Side-chain substitutions in a nanobody against ParE

The starting design was a nanobody modelled against one face of the plasmid stabilization system protein ParE. All structures and binding effects described here come from computation rather than measurement. Residues are numbered sequentially along each chain, not by an antibody scheme.

Target: MYRISITAQAQAEADAAYAWMYEHISPIFAEKWYQQLFENIETLTRHPNRCPIASESHKFPVEIRELLYGRSKHSKHRILFTVADDVVQILYVRHTARDEEES

Starting nanobody: EVQLQASGGGLVQPGGSLRLSCAASGITVSDSRVSWYRQAPGKQREVVATISKKGTQIYQDSVEGRFTISRDMAKNTVYLQMNSLKPEDTAVYFCNARRADDGGESYWGQGTQVTVSS

Folding the sequences together gives this model.
């Protein structure tokens, strides 16, 4: 089983998304989204290499994988992470709204 | 009424250790996502460690390998064991509980000061 760490950047991105949803949608929605985000992150304690390599992985000094979860009408969230030894490090938590605008 | 009491802070030299405790009442720690946050002067509050309802641990990368979050269900208490302490760990530490059954309501304890200085 893998241990999980989260970068300050990824945590800040998760908190910013939470704060936006809290203010612009509802506190109940924001809290449910936050819980589901971390439930998905927790699945990475097992078989994190099941997740595909992110398309932008070549832009980083280490191999980056992505986990997709949940979606709004027009976007998905991407959890971007790397695996080193027995640690899964969560690097970013990002909307994929630009991908939906492509369609 | 939900109450969280954080304790165990103090003054310690670099390389030292402290164990923080978050004693809960009105809420069961195993039914909650419990986190330790810290806030240094002039900085935003940040999460340092979380233990999920299932017991899965997540750490901020700056404390991974040095800090350990755990819980004692008999005492309804969550701990943060802090080893290899550094001056940058100096902050007020807070515990937070989020109960899933409660529509995700968040509850905060009072802070406990941790100071790492030679």

The nanobody spanned a target strand and a neighboring helix. Along the strand, binder Y59 and D61 made backbone hydrogen bonds, and binder E64 formed a salt bridge with target R3. Binder I58 lay against target I4, I6 and F38. On the helix, binder R33, S52 and T56 gathered around target E42, while R98 of CDR3 paired with target E31. Each candidate was made from, and compared with, the best design so far, called the working design.

The first candidate carried R33Y+T56H+A100L. In CDR1, R33 had lain against target F38 and paired with E42; T56 had touched target E42, and A100 had grazed Q35. These substitutions shifted predicted binding very unfavorably. No reliable pose emerged, so the loss could not be traced to a particular contact.

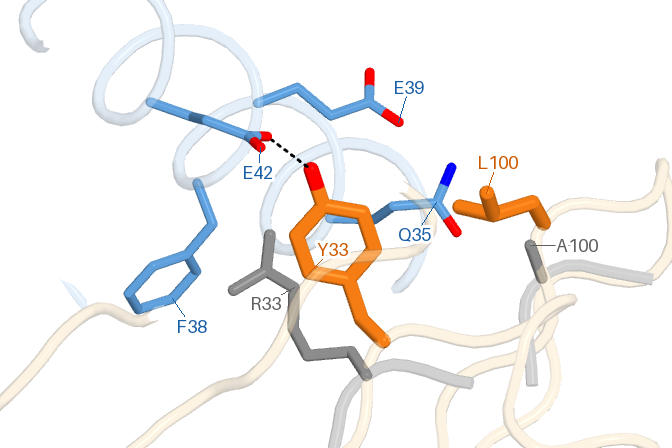
R33Y and A100L near target Q35, F38, E39 and E42, with old side chains gray, new ones orange and target residues blue. In every panel, a dashed line is a polar contact in that particular model; the text follows the consensus of the predictions, so the two can differ.

Y59L changed a CDR2 residue whose backbone had bonded to target I4 and I6. With it, predicted binding improved. Leucine kept the same backbone bonds. Elsewhere, binder T56 gained a hydrogen bond to target E42 and binder E64 reached V87, while R33 lost its salt bridge. The smaller side chain may have let the loop settle differently. Y59L entered the working design.

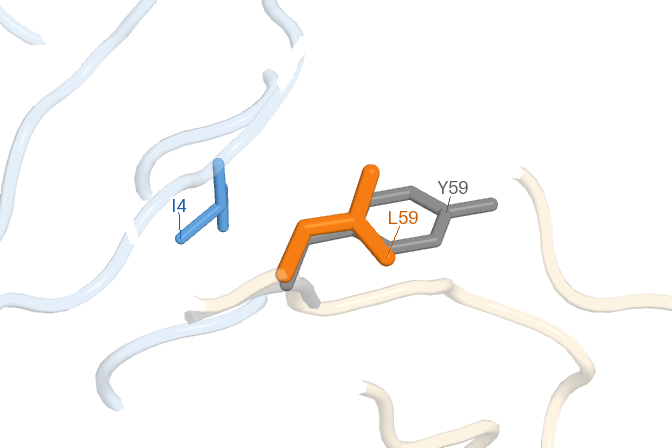
Y59L beside target I4.

G104A altered a CDR3 glycine that had brushed target Y18, P27 and E31. As a result, predicted affinity was neither gained nor lost. The new methyl group rested on target P27, but binder E64 lost touch with V87, and the substitution was not kept.

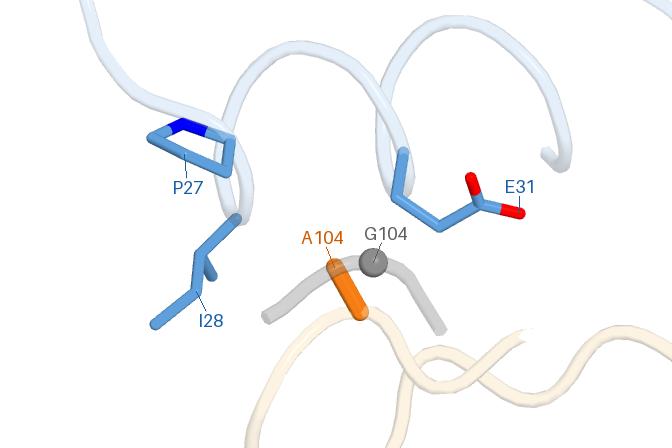
G104A with target P27, I28 and E31.

Next came L59Y+D102Y+G104D. L59 had bonded to the target strand, D102 had grazed target I28, and G104 had lain loosely by the helix. The set shifted modelled binding sharply for the worse. Y59 kept the backbone bonds, Y102 found no stable partner, and D104 sat near target E31. Undoing the earlier gain probably contributed, and the two acids may have repelled each other.

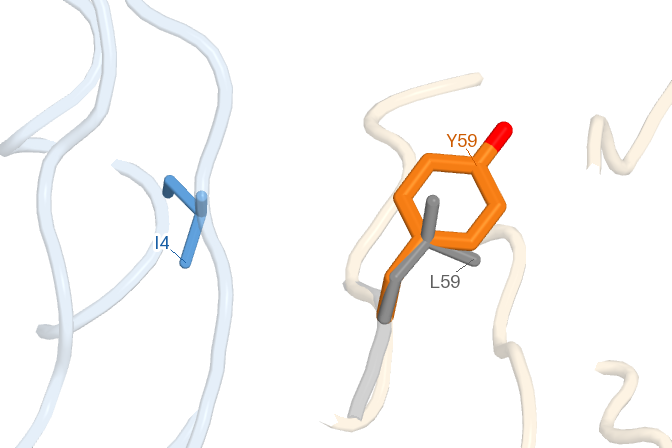
L59Y beside target I4.

In K54R+A100S, the lysine had only skimmed target E42, and the alanine had rested on Q35. Binding was predicted to stay about the same. R54 preserved the charge and the marginal contact, while S100 touched target Q35 more faintly, suggesting that neither position bore much load in this design. The pair was left out.

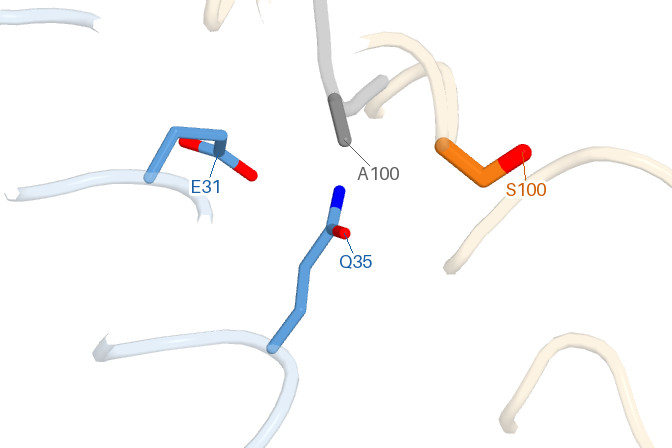
A100S with target E31 and Q35.

R33L+S52T replaced an arginine lying on target F38 and a CDR2 serine hydrogen-bonded to E42. Predicted affinity was gained. L33 met both target Y34 and F38, and T52 kept the hydrogen bond while fitting more closely against E42. Binder T50 also reached target F38, K53 paired with E39, and K54 closed on E42. Leucine plausibly suited the aromatic patch better than an arginine that had already lost its salt bridge, though the two effects were not separated. Both were carried forward.

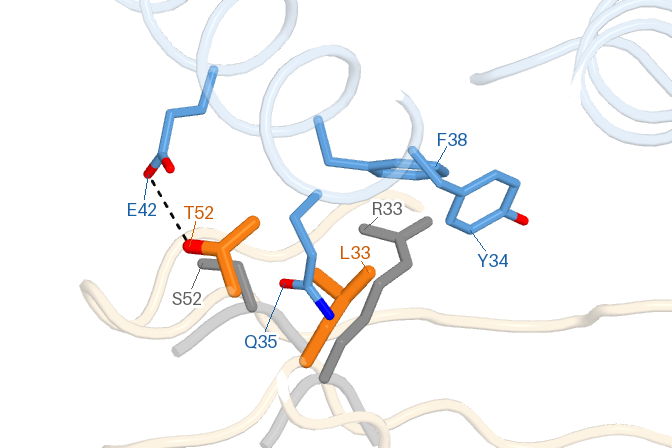
R33L and S52T with target Y34, Q35, F38 and E42.

R98K+G104D involved two CDR3 positions. R98 had lain across target E31 and Y34, with a salt bridge to E31 and a backbone hydrogen bond to Q35; G104 had just reached E31. The pair shifted predicted binding unfavorably. K98 kept those contacts except the salt bridge, D104 made no lasting contact, and binder K53 parted from target E39. Lysine may have lacked the reach and forked shape with which arginine engages a carboxylate, although the added acid could also have mattered.

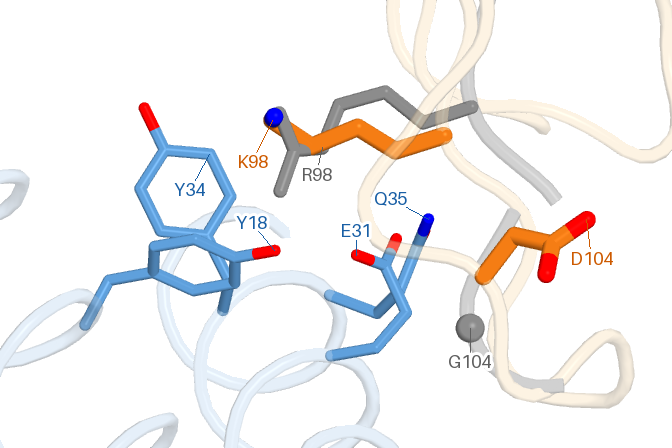
R98K and G104D with target Y18, E31, Y34 and Q35.

The next candidate was L59P+G104A+S106T. L59 had bonded to target I4 and I6, G104 had grazed E31, and S106 had had no consistent partner. With these substitutions, modelled binding improved. Proline, which lacks a backbone NH, bonded only to target I6. A104 settled against target P27 and E31, T106 brushed E31, and binder A100 now met E31 and K32, while the K53 salt bridge disappeared. A stiffer CDR2 and a snugger CDR3 may both have helped, but G104A alone had earlier been neutral, and credit could not be assigned. All three joined the working design.

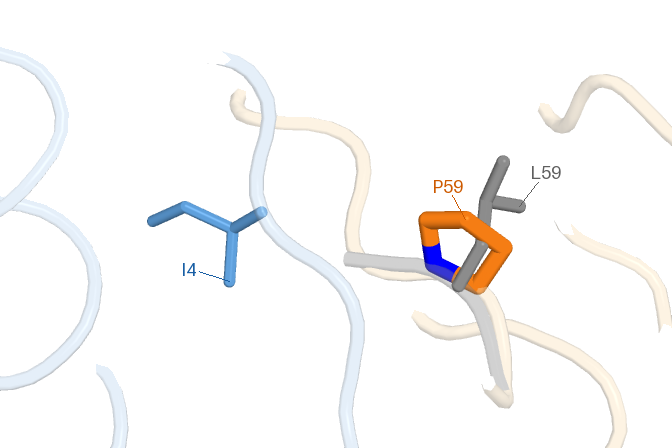
L59P beside target I4.

In L33S+R99K+A100Y, the leucine had covered target Y34, Q35 and F38, the arginine had skirted E31 and Q35, and the alanine had rested on E31 and K32. Much predicted affinity was lost. S33 and K99 held no stable contacts, and Y100 lay against target Q35 instead. Binder T50, R98 and A104 also lost contacts. Stripping the nonpolar cover from the aromatic patch was a likely cause, perhaps compounded by bulk at position 100.

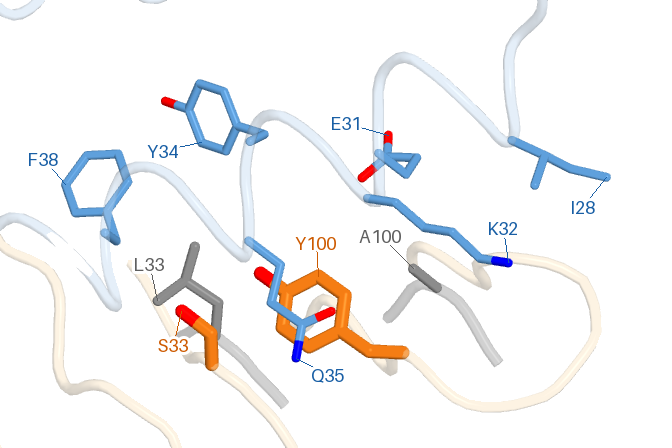
A100Y and L33S with target I28, E31, K32, Y34, Q35 and F38.

P59Y+R99T replaced the proline bonded to target I6 and the arginine lying loosely by E31 and Q35. This shifted computed binding unfavorably. Y59 restored the backbone bond to target I4, and new hydrogen bonds joined T99 to target Q35 and T106 to E31. However, binder K54 drew away from target E42, and A100 from E31 and K32. The added bonds apparently did not repay the looser fit.

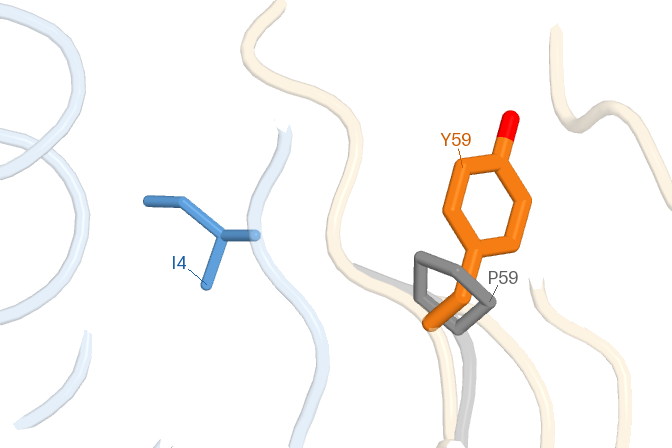
P59Y beside target I4.

T52N+K54H changed two residues that had pressed against target E42, the threonine also hydrogen-bonding to it. Binding was predicted to weaken greatly. N52 kept the hydrogen bond but not the close fit, and H54 still touched target E42. The loss of threonine's methyl group or of lysine's charge may have counted, but the contacts did not explain so large a drop.

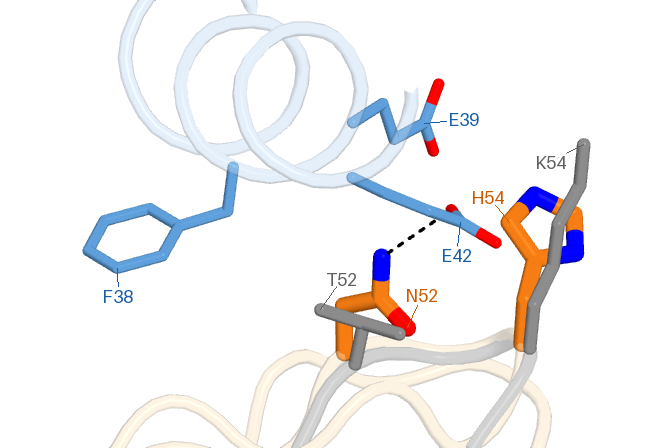
T52N and K54H with target F38, E39 and E42.

In L33V+G103I+A104G, L33 had spanned target Y34, Q35 and F38, G103 had grazed I28, and A104 had lain on P27 and E31. Predicted affinity fell steeply. V33 reached only target Q35, I103 added no firm contact, and G104 merely brushed the helix. Binder A100 lost its contacts, though K53 regained target E39. Valine was probably too short to reach the aromatic rings, and CDR3 loosened as well.

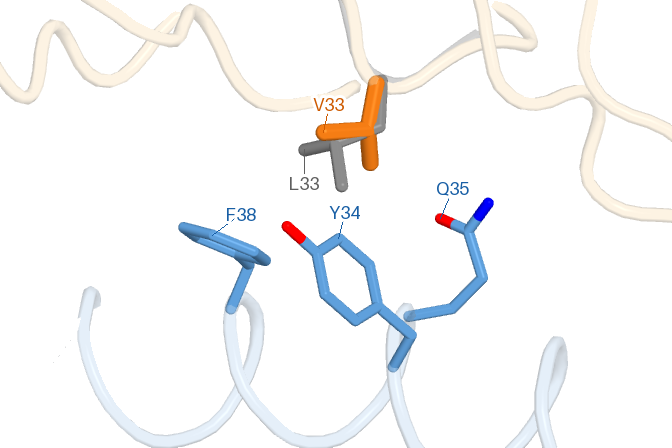
L33V with target Y34, Q35 and F38.

T52R alone replaced the threonine that fitted against target E42 and hydrogen-bonded to it. It shifted predicted binding very unfavorably, and the complex could not be modelled reliably. Although arginine complements glutamate in charge, it was probably too large for a spot so close to the helix.

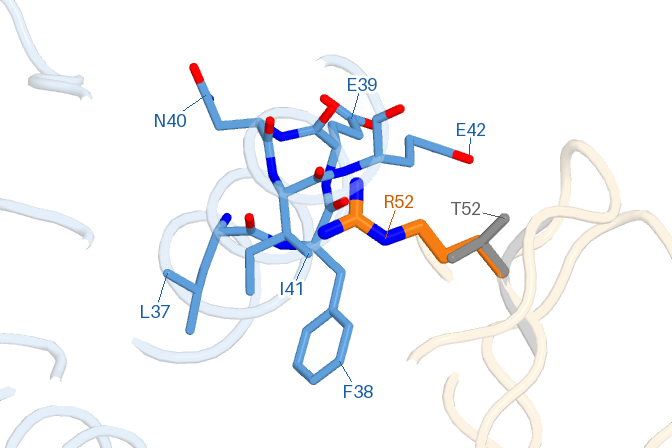
T52R, laid onto the earlier design's pose, with target L37, F38, E39, N40, I41 and E42.

Q57W+P59F changed a glutamine that had skimmed target I4 and the proline bonded to I6. With this pair, modelled binding weakened. W57 touched target I4 no more firmly despite its size, and F59 regained the backbone bond to I4. The contacts offered no clear explanation, though the loss of proline's rigidity may have played a part.

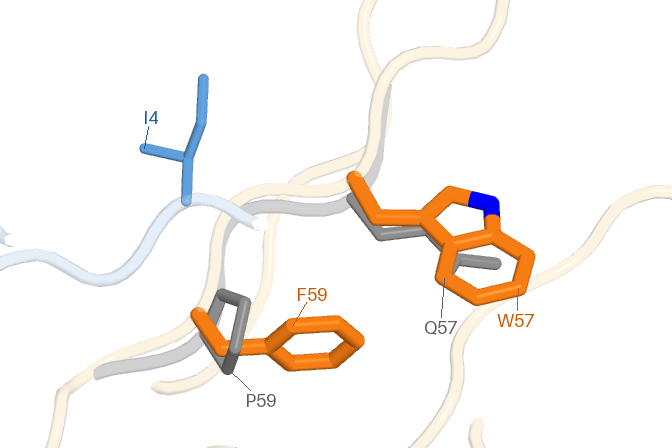
P59F and Q57W beside target I4.

T52K+P59L altered the residues bonded to target E42 and I6, respectively. A large loss of affinity was predicted, and no dependable pose was found. Leucine at position 59 had been compatible with the pose before, so the long lysine, echoing arginine at position 52, was the likelier cause.

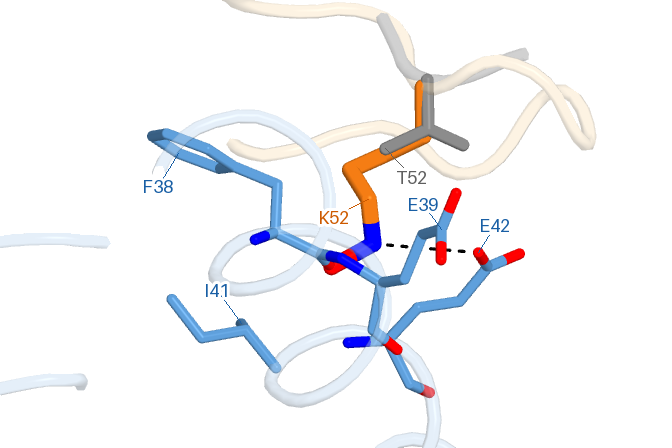
T52K with target F38, E39, I41 and E42.

In R98N+G103A, the arginine had engaged target E31, Y34 and Q35, and the glycine had lain lightly by I28. The pair shifted computed binding strongly for the worse. The nanobody took a different pose, with N98 grazing target A16 and A103 near Q9 and E13. This suggested that the long, charged arginine had helped to position CDR3, although its role was not isolated.

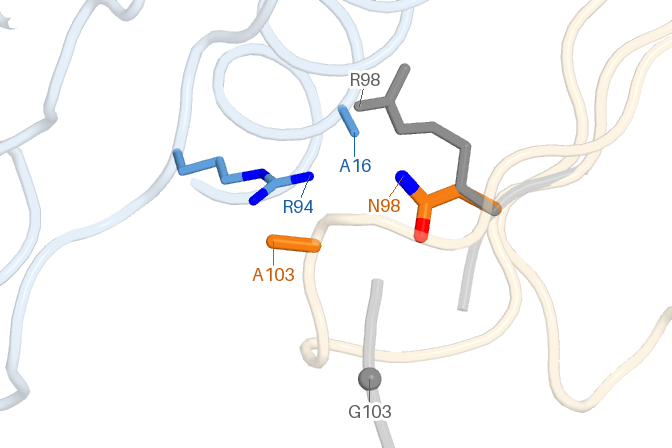
R98N and G103A, with the old binder laid onto the new pose, and target A16 and R94.

L33S+T52I+G103S replaced the leucine on target Y34, Q35 and F38, the threonine at E42, and the glycine near I28. Predicted binding weakened markedly. S33 hydrogen-bonded to target Q35 but left the rings, I52 met Q35 and F38 instead of E42, and S103 only brushed Y22 and P27. Binder R98, A100 and A104 lost contacts too. Exchanging the polar and nonpolar roles of positions 33 and 52 probably mismatched both with the helix.

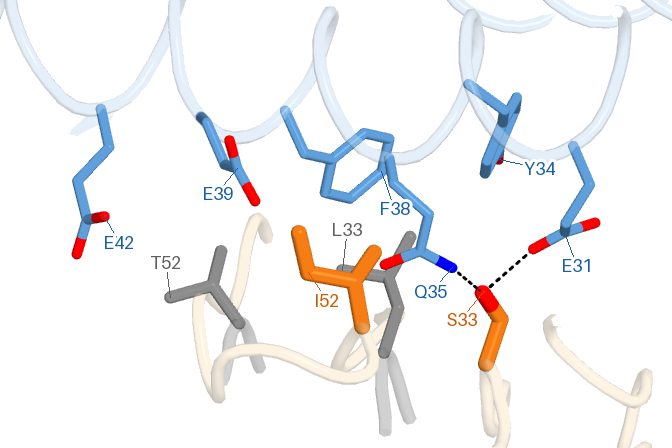
L33S and T52I with target E31, Y34, Q35, F38, E39 and E42.

In T52S+A100P+A104G, T52 had held target E42, A100 had touched E31 and K32, and A104 had touched P27 and E31. Predicted affinity was lost. S52 kept the hydrogen bond without the close fit, P100 moved to target Q35, and G104 made only glancing contacts. Binder K53 again paired with target E39, which apparently did not offset the weaker packing.

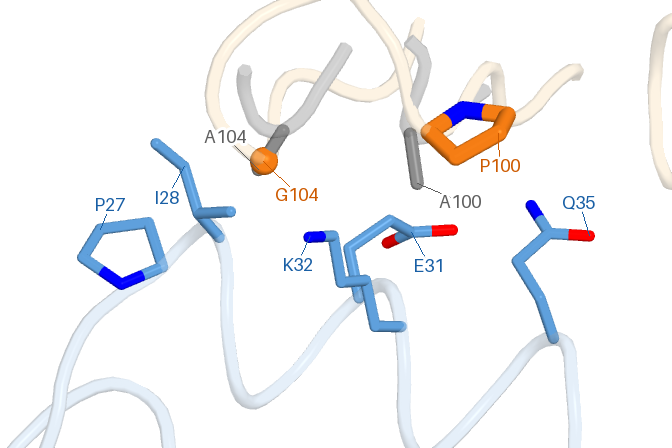
A104G and A100P with target P27, I28, E31, K32 and Q35.

P59Y+A104G replaced the proline bonded to target I6 and the alanine resting on P27 and E31. These reversions shifted modelled binding unfavorably. Y59 recovered the bond to target I4, but G104 scarcely reached E31, and binder A100 left E31 and K32. At least one of the two replaced residues evidently helped, perhaps by keeping CDR3 seated.

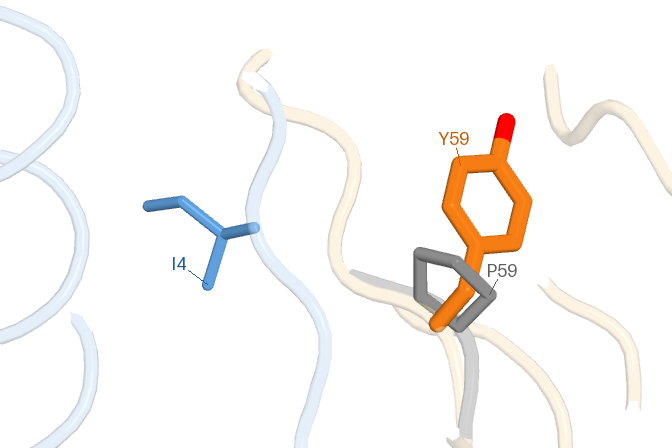
P59Y beside target I4.

The best design overall carried R33L+S52T+Y59P+G104A+S106T. It was predicted to bind far better than the starting nanobody, and its interface was modelled with confidence.

Final nanobody: EVQLQASGGGLVQPGGSLRLSCAASGITVSDSLVSWYRQAPGKQREVVATITKKGTQIPQDSVEGRFTISRDMAKNTVYLQMNSLKPEDTAVYFCNARRADDGAETYWGQGTQVTVSS

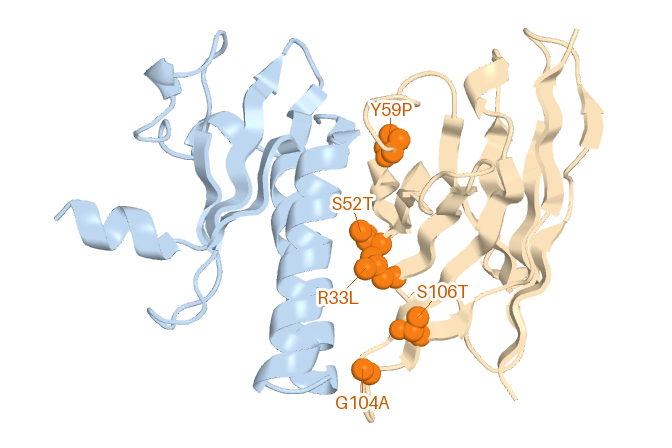
The final complex, with the target pale blue, the binder pale orange, and side chains that differ from the start as orange spheres.

The predictions favored a binder that paired with the target strand and fitted closely along the helix. At the strand, binder P59 and D61 made backbone bonds to target I6, I58 covered I4, I6 and F38, and E64 paired with R3. Position 59 fared better with leucine than with tyrosine, and the best design had proline. At the helix, the preferred residues were a nonpolar leucine at position 33 to reach target Y34 and F38, small hydroxyl-bearing threonines at 52 and 56 for target E42, and arginine at 98 for target E31. Alanines at 100 and 104 supplied close contact around target P27, E31 and K32. Most of these preferences were inferred from combined substitutions.

The predictions disfavored long basic side chains at position 52, along with combinations that shortened residue 33, replaced R98, put an aromatic ring at 59 or placed an acid at 104. An extra hydrogen bond or salt bridge did not rescue candidates that lost their close fit to the helix.